Our target is the S-Ena type endospore appendage protein from Aneurinibacillus aneurinilyticus, and the binder is a nanobody. Every structure here is a model, and every verdict on binding is read from a computed prediction of the interface, not from a measurement. Residues are numbered sequentially along each chain as shown.

Target: MGCKDGMGFTCCPEKEFVQDKLCCDIRLTTTTATTVYILDSSIACAGLFASGMIKNCNTAVTDTLTVTFLRGTTTIRTITIPAGGCAAFTVSGFDTINVVAAAATPEAPAVGEICITPRYRIG

Starting nanobody: QVQLQESGGGLVQAGGSLRLSCAASGSGFIIVYMGWYRQAPGKQREFVAISISETTLYAGSVKGRFTISRDNAKNTVYLQMNSLEPEDTAVYYCNVFWRRENYWGQGTQVTVSA

A model of the two together, with the target as the first chain:
């Protein structure tokens, strides 16, 4: 029973992945960094492969959101999203997403949305 | 766990310059988030500038006058303050975000006289 038999089998076993779509509002009342996504290392020690988007719902032109994907203490990717903008991403190797708003107070919070589809193997 | 050592504050005439420094120790790694906040007497603490790896952000009131920079080998962040105004008078605090926690320095006084 080899790869060339053509019985609908592949040469190599396909890996099974579970994916979930997660969406959450971002609401920041300070400009200090905030963690908006965590993957526990017990789930995927090599980090995560994920697609998604982050939307900056702020209105003032200078009110950017800076999004950083980290693995432990190492920066994997940084994206700066202008007010009213949206950034779609596919990033691997991270376990944490942090966000910093250029302007945010309790009276005028920074707002946005994150949707992420993480993928990890079963087993 | 993370210790912050600030320096560089003082008294300066309007139009003058100061350079603040903040050295972080105890992490064992390069710190991604290092920044500056300030608090004038009787006012709330306000954002001044932050360095996020290679990305910098500034409060509108200091943009063009202040420059944040970092030396990763020393885990040290700097704030170069030019064209100082009396309204810049405040205690300046170093801020670090590390392992989901914020760390703050003791503050250094900056006084700008007319």
């Amino acid at each position: 029973m080899g790869c060339k038999d053509g019985m609908g089998f592949t040469c190599c076993p396909e890996k099974e992945f579970v994916q979930d779509k997660l969406c959450c509002d971002i609401r920041l009342t300070t400009t200090t960094a905030t963690t908006v996504y965590i993957l526990d290392s017990s789930i995927a020690c090599a980090g995560l492969f994920a697609s998604g988007m982050i939307k900056n719902c702020n209105t003032a032109v200078t009110d950017t959101l800076t999004v950083t994907f980290l693995r432990g203490t190492t920066t994997i990717r940084t994206i700066t999203i202008p007010a009213g903008g949206c950034a779609a991403f596919t990033v691997s190797g991270f376990d944490t997403i942090n966000v910093v708003a250029a302007a945010a107070t309790p009276e005028a919070p920074a707002v946005g949305e994150i949707c992420i589809t993480p993928r990890y193997r079963i087993g | 766990q993370v210790q912050l050592q600030e320096s560089g504050g003082g008294l300066v005439q309007a139009g003058g310059s100061l350079r603040l420094s903040c050295a972080a120790s105890g992490s064992g790694f390069i710190i991604v988030y290092m920044g500056w906040y300030r608090q004038a007497p009787g006012k709330q603490r306000e954002f001044v500038a932050i360095s996020i790896s290679e990305t910098t952000l500034y409060a509108g009131s200091v943009k063009g006058r202040f420059t944040i920079s970092r030396d990763n080998a020393k885990n040290t962040v700097y704030l170069q303050m030019n064209s100082l105004e009396p309204e810049d008078t405040a205690v300046y605090y170093c801020n670090v975000f590390w392992r989901r926690e914020n760390y703050w320095g003791q503050g250094t006084q900056v006084t700008v006289s007319a």

### Candidate 1: F97N

We begin in CDR3, the nanobody's third binding loop. F97 rests its ring against the target's A33, and the mutation puts a polar amide there instead. Modeling suggests that, upon F97N, the binder roughly retains its affinity for the target, so the working design stays as it is.

In the model, N97 still sits against A33 and also hydrogen-bonds to that residue's backbone. Nearby, the binder's R100 forms a salt bridge with the target's D95 and a hydrogen bond to T96, while N102 reaches the backbone of A33. My inference is that these polar contacts make up for the greasy surface lost with the ring.

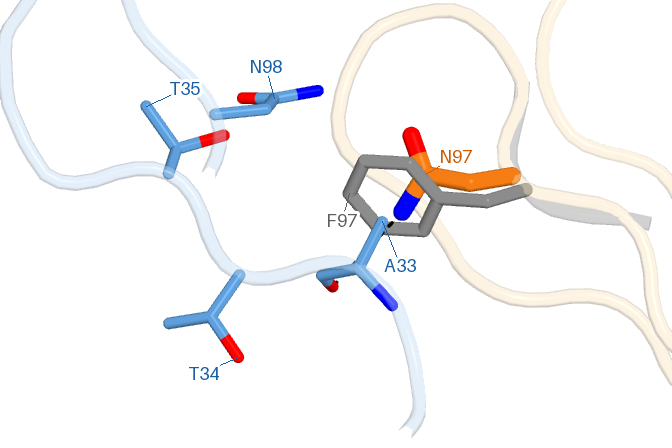
F97N beside the target's A33, T34, T35 and N98, with the old side chain in gray, the new one in orange and the target's residues in blue. These views use one predicted model apiece and draw its polar contacts as dashes; a bond that most other predictions lack is treated as absent in the text.

### Candidate 2: F97M

Same position, same starting point: F97 against the target's A33. This time the replacement is methionine, which is still hydrophobic but flexible and not aromatic. Put simply, F97M is predicted to make this binder stick to the target about as tightly as before. The working design is unchanged.

M97 keeps the contact with A33, and nothing else of note shifts. A small alanine probably asks little of its partner beyond some nonpolar surface, so an aromatic ring doesn't look essential here.

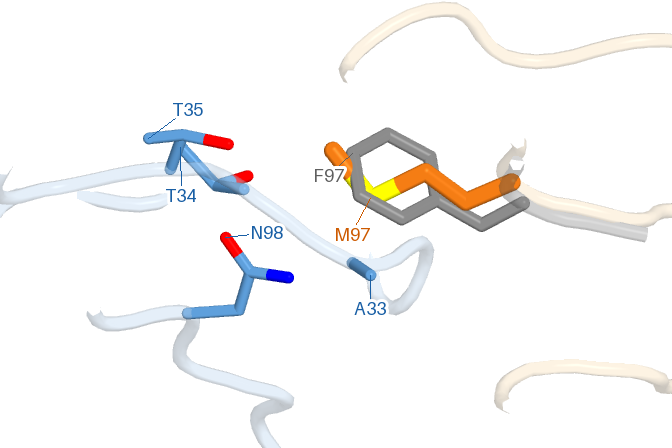
F97M beside the target's A33, T34, T35 and N98.

### Candidate 3: N102D

Further along CDR3, N102 lies against the target's T32. Asparagine and aspartate are nearly the same size and shape, so this mutation mostly asks one question: what happens if we add a negative charge? The N102D variant's predicted binding to the target falls far below the running best, and we set it aside.

The model gives no reliable placement for this variant, so we can't list new contacts. The likely problem is the charge itself, since T32 is neutral and offers nothing to balance it.

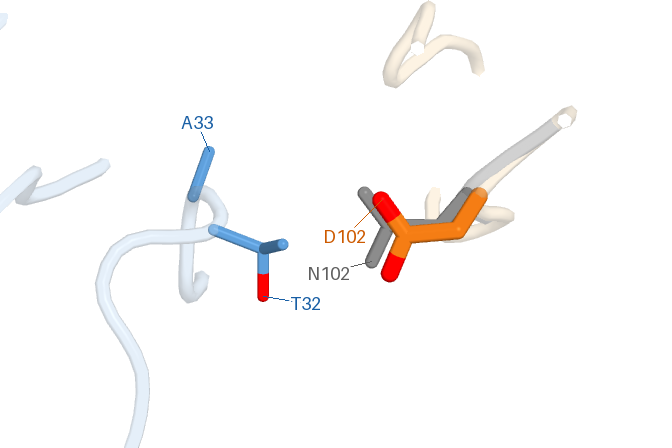
N102D laid onto the earlier design's pose, near the target's T32 and A33.

### Candidate 4: N95H

N95 sits at the start of CDR3 and only grazes the target's T32. The mutation brings in histidine, which is larger and carries a ring. The N95H variant is set against the running best, and its predicted binding to the target is found to be superior. N95H is carried forward into the working design.

H95 now lies firmly against T32. Elsewhere, the binder's S53 picks up a hydrogen bond to the target's T75, while Y37 gives up one to the backbone of T31. The simplest inference is size: histidine covers a threonine that asparagine hardly reached.

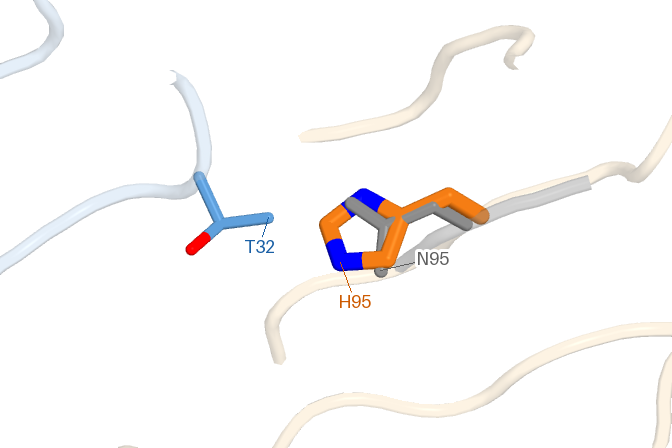
N95H beside the target's T32.

### Candidate 5: I30N/Y33F

Now two mutations together, both in CDR1. I30 has only a slight contact with the target's T73. Y33 is much more involved: it lies against A33, N98 and V100, and hydrogen-bonds to N98. Y33F keeps the ring and removes the hydroxyl. When introduced into this binder, I30N/Y33F is predicted to improve binding to the target, and both mutations join the working design.

N30 still only brushes T73. F33 loses the hydrogen bond to N98 but keeps its three packing partners and adds T68, and the binder's I50 now meets V100. A plain phenyl ring may simply suit the nonpolar A33 and V100 better. Because the two changes arrive together, though, we can't say how much each one contributes.

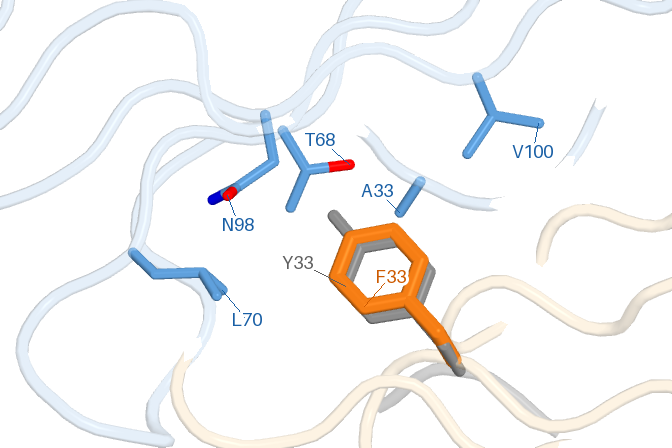
Y33F beside the target's A33, T68, L70, N98 and V100.

### Candidate 6: I52F/R99Y

I52, in CDR2, sits against the target's T66 and V100. R99, in CDR3, makes only a light contact with T73. The candidate puts an aromatic ring at each position. Predicted binding of this binder to the target, given I52F/R99Y, drops a long way, and the working design stays put.

F52 still touches T66 and V100, so the contact list at that position looks intact. Y99 finds no stable partner on the target. The binder's F29 gains T73, but V32 loses L70 and R100 loses T35. Perhaps the bulkier phenylalanine crowds its surroundings and disturbs those neighbors, but the pair doesn't tell us which mutation is responsible.

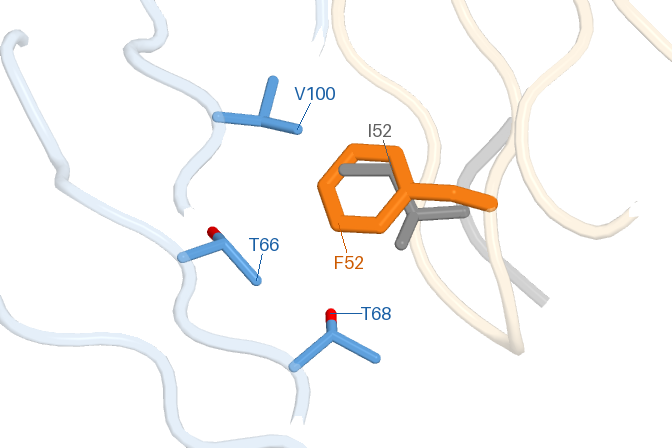
I52F beside the target's T66, T68 and V100.

### Candidate 7: F29R/W98H/R99Y

R99Y returns, now with different company. All three positions face the target's T73: F29 and R99 touch it lightly, while W98 lies squarely against it. Modeling suggests that, upon F29R/W98H/R99Y, the binder gains affinity for the target. All three mutations are carried forward.

The contact with T73 changes hands. H98 backs off to a light touch, and Y99 takes over the packing. The binder's N30 now hydrogen-bonds to the backbone of T73, and V32 packs there too. A plausible reading is that swapping the large tryptophan for a smaller histidine leaves room for Y99, but only the trio has been tested, so the credit is shared.

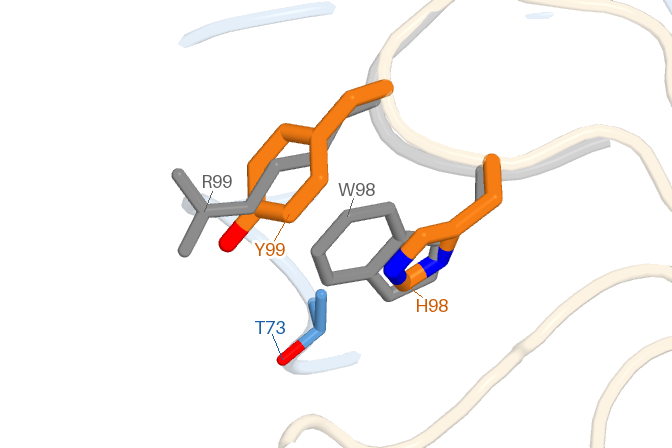
W98H and R99Y beside the target's T73.

### Candidate 8: Y99F

With Y99 now resting on the target's T73, a natural question is whether its hydroxyl matters. Y99F removes that group and keeps the ring. Put simply, Y99F is predicted to make this binder stick to the target about as well as before, and the working design keeps its tyrosine.

F99 holds the same packing against T73. Since the contact survives without the hydroxyl, the aromatic ring is probably what does the work here.

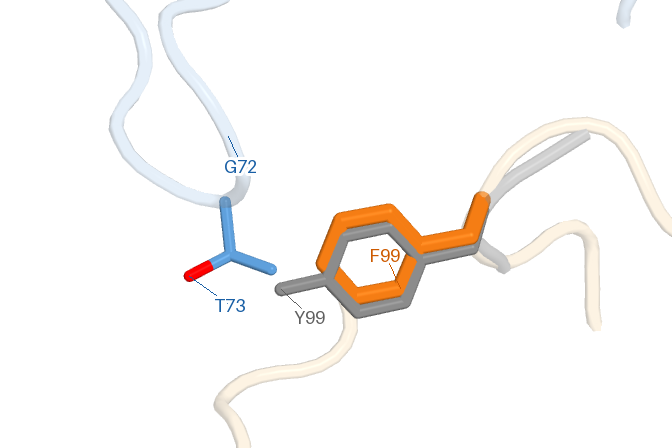
Y99F beside the target's G72 and T73.

### Candidate 9: I50V/F97W/Y99Q

Three positions change at once. I50, in CDR2, packs against the target's V100; F97 against A33; Y99 against T73. The I50V/F97W/Y99Q variant's predicted binding to the target badly underperforms the running best, so none of it is kept.

W97 actually spreads out, touching A33, L70 and N98. But V50 and Q99 barely reach their old partners, the binder's N30 loses its hydrogen bond to the T73 backbone, V32 leaves T73, and R100 trades T35 for a hydrogen bond to T96. The smaller valine and the non-aromatic glutamine probably give up useful surface, and the broader tryptophan doesn't make up for it.

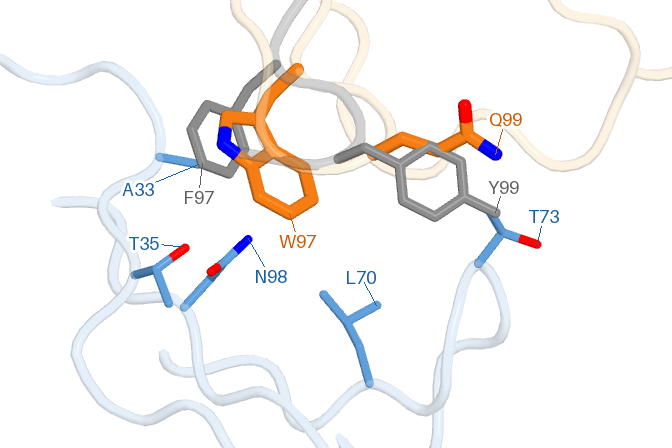
F97W and Y99Q beside the target's A33, T35, L70, T73 and N98.

### Candidate 10: R29P/L57P/F97V

This one places two prolines in the binder. R29, in CDR1, touches the target's T73 lightly. L57, in CDR2, lightly meets T64, T66 and V100. F97 packs on A33. The R29P/L57P/F97V variant is set against the running best, and its predicted binding to the target is found to be far inferior. The working design stands.

No trustworthy placement comes out of the model, so the new contacts can't be read. Proline restricts the backbone and can't offer a backbone N–H for hydrogen bonding, so disturbed loops are a reasonable suspicion, though the three changes can't be separated.

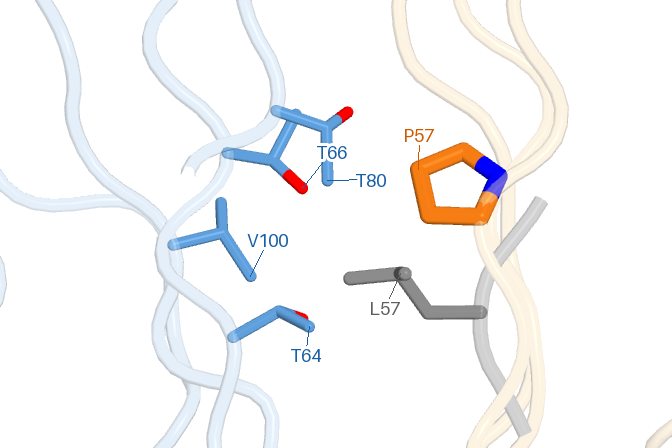
L57P beside the target's T64, T66, T80 and V100.

### Candidate 11: N30L/L57I

N30 hydrogen-bonds to the backbone of the target's T73, and L57 again sits lightly near T64, T66 and V100. Both now become branched hydrophobic residues. When introduced into this binder, N30L/L57I is predicted to have little or no effect on binding to the target, and the working design doesn't change.

L30 loses the hydrogen bond and only skims T73. I57, meanwhile, settles against V100 and A102. It may be that nonpolar contact gained at 57 offsets the polar contact lost at 30, but neither mutation has been tried alone.

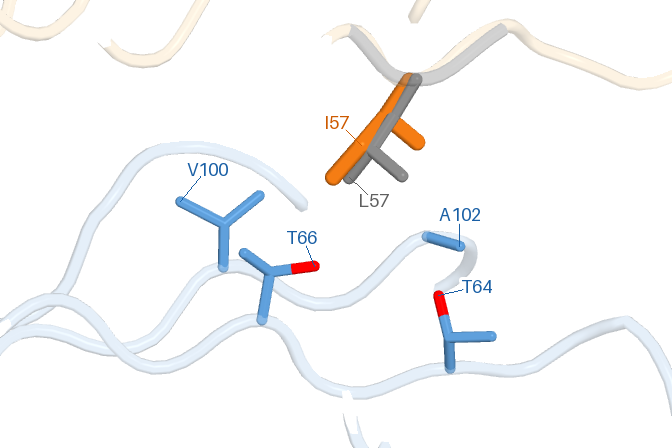
L57I beside the target's T64, T66, V100 and A102.

### Candidate 12: F33L

Back to F33, which packs against the target's A33, N98 and V100. Leucine is also hydrophobic, so this single mutation tests the ring. Predicted binding of this binder to the target, given F33L, drops sharply. F33 stays.

L33 has only faint contact with A33 and V100. The loss spreads: the binder's N30 loses its hydrogen bond to the T73 backbone, V32 leaves T73, and I50 leaves V100. New contacts from Y37 to T31, F97 to N98 and H98 to T73 don't rescue it. Leucine is probably too small, and lacks the flat ring, to fill this spot.

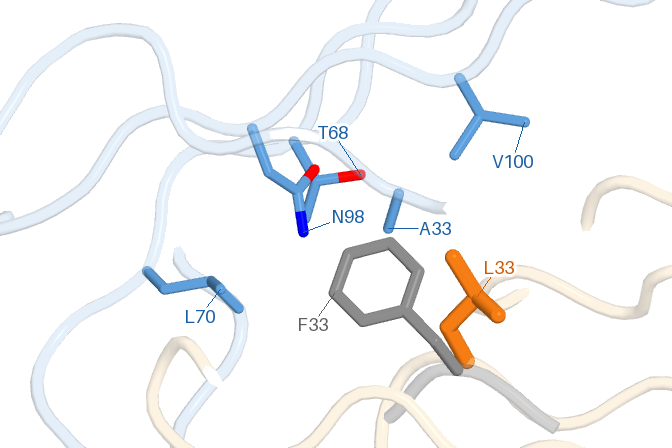
F33L beside the target's A33, T68, L70, N98 and V100.

### Candidate 13: V32N

Next door in CDR1, V32 packs against the target's L70 and T73. The mutation makes it polar. Modeling suggests that, upon V32N, the binder loses affinity for the target, and the working design keeps its valine.

On paper the contacts look richer: N32 still touches L70 and hydrogen-bonds to T75 and to the backbone of T73, and S53 now packs on T75. But N30 loses its own hydrogen bond to the T73 backbone. Placing a polar amide against a leucine likely costs more than the new bonds return.

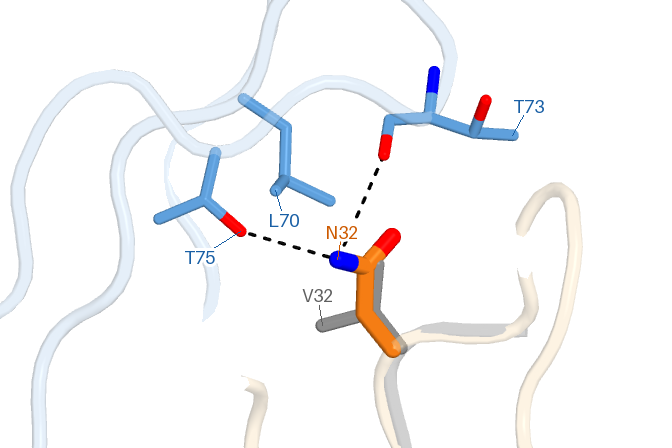
V32N beside the target's L70, T73 and T75.

### Candidate 14: I52M/H95A/N102L

I52 packs against the target's T66 and V100, H95 against T32, and N102 now has only a slight contact with T32. Put simply, I52M/H95A/N102L is predicted to make this binder stick to the target far less tightly. Nothing is carried forward.

Again the model offers no dependable placement. Alanine is too small to replace histidine's cover over T32, which may be part of the story, but the triple can't assign blame.

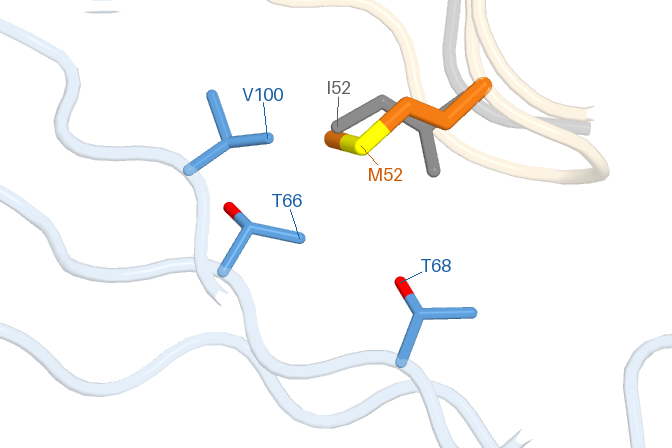
I52M laid onto the earlier design's pose, near the target's T66, T68 and V100.

### Candidate 15: N30D/F97T/Y99T

N30 holds the backbone of the target's T73 by a hydrogen bond, F97 packs on A33, and Y99 packs on T73. The N30D/F97T/Y99T variant's predicted binding to the target falls far short of the running best, and the working design remains.

T97 keeps A33, but D30 and T99 only skim T73. The binder's V32 leaves T73 and R100 leaves T35, despite new contacts from F33 to L70, H98 to T73 and R100 to T96. Threonine is much smaller than tyrosine, so lost cover over T73 is a likely contributor.

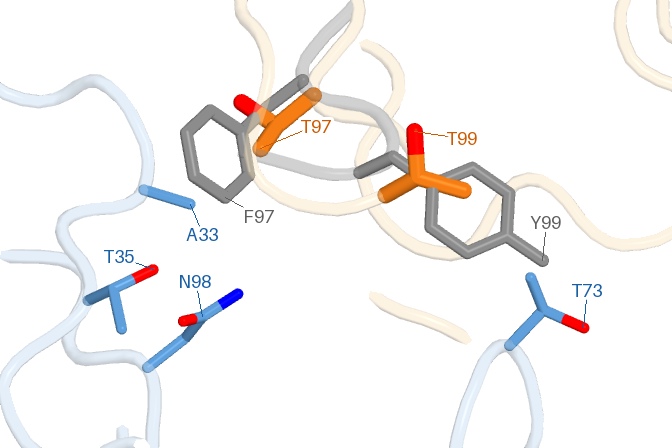
F97T and Y99T beside the target's A33, T35, T73 and N98.

### Candidate 16: F33H/H95N

F33 packs against the target's A33, N98 and V100, and H95 against T32. Here H95N restores the starting residue, while F33H keeps a ring but makes it polar. The F33H/H95N variant is set against the running best, and its predicted binding to the target is found to be far inferior. Both positions stay as they were.

H33 touches A33 and T68 and hydrogen-bonds to N98, but no longer meets V100. N95 slips back to a faint contact with T32. N30 loses its backbone hydrogen bond, and R100 swaps T35 for T96. A polar ring probably suits the nonpolar V100 poorly, though the reversal at 95 may share the cost.

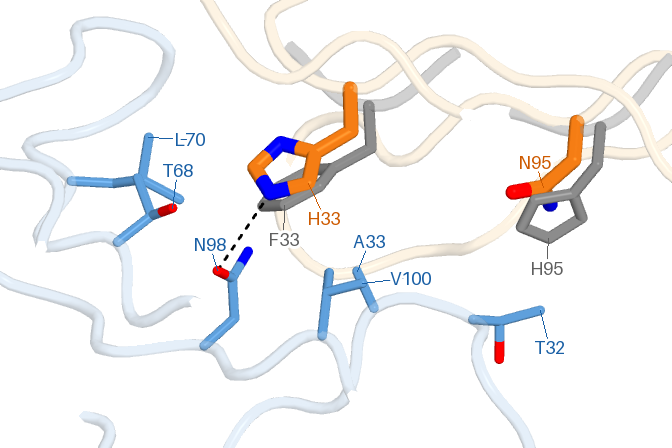
F33H and H95N beside the target's T32, A33, T68, L70, N98 and V100.

### Candidate 17: N102G

N102 has only a slight contact with the target's T32, and glycine removes its side chain entirely. When introduced into this binder, N102G is predicted to impair binding to the target severely, so N102 stays.

The model can't place this variant with confidence. Such a faint contact doesn't explain so large a loss; glycine's added backbone flexibility may disturb the loop, but that is a guess.

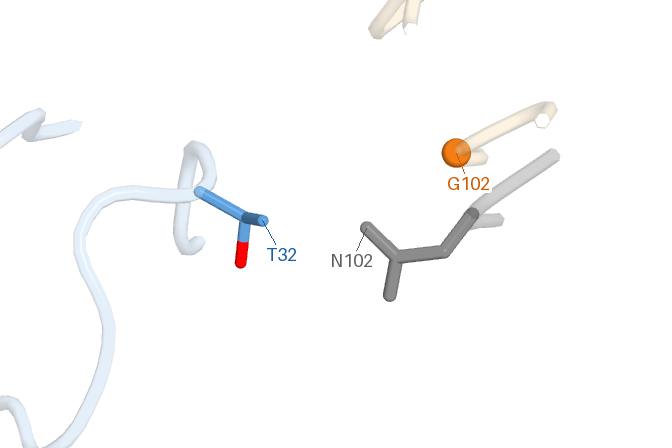
N102G beside the target's T32.

### Where we end up

The best design overall is the one reached with F29R/W98H/R99Y, built on N95H and I30N/Y33F. Its predicted binding is far better than the starting nanobody's.

Final design: QVQLQESGGGLVQAGGSLRLSCAASGSGRNIVFMGWYRQAPGKQREFVAISISETTLYAGSVKGRFTISRDNAKNTVYLQMNSLEPEDTAVYYCHVFHYRENYWGQGTQVTVSA

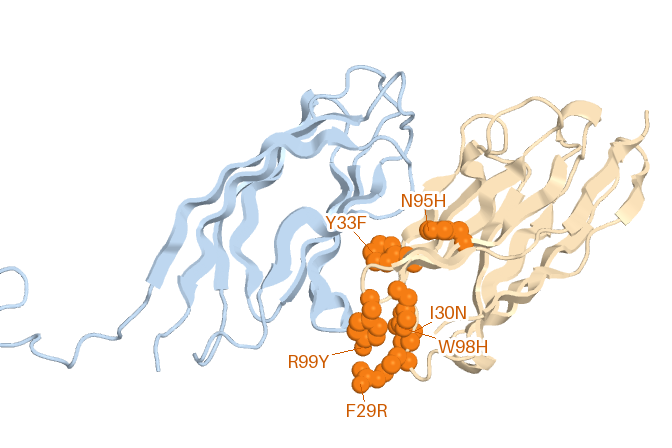
The whole final complex, with the target in pale blue, the binder in pale orange and the side chains that differ from the start as orange spheres.

### What this target wants from a binder

The target offers a surface of threonines with a few nonpolar residues, and the predictions favor meeting it with close-fitting, mostly uncharged side chains. At 33, they favor phenylalanine over A33, N98 and V100: leucine alone is costly, and histidine fails in a pair. At 32, valine suits L70 and T73 better than a polar amide. At 50 and 52, keep isoleucine against V100, although the alternatives were only tried in combinations.

In CDR3, histidine at 95 covers T32, and an aromatic residue at 99 covers T73, with or without a hydroxyl. Glutamine and threonine at 99 appear only in failing combinations. Position 97 is more forgiving: asparagine and methionine each roughly matched phenylalanine in the starting design. Asparagine at 30 can hold the T73 backbone, yet losing that bond was tolerated when L57I came along.

Keep asparagine at 102. Aspartate and glycine there are each predicted to be very costly, even though the visible contact is small. Be wary, too, of prolines in the binding loops, though that warning rests on one combined candidate. The framework residues Y37, F47 and W104 meet T31 and T32 throughout the final model; they were never varied, so the sensible course is to leave them alone.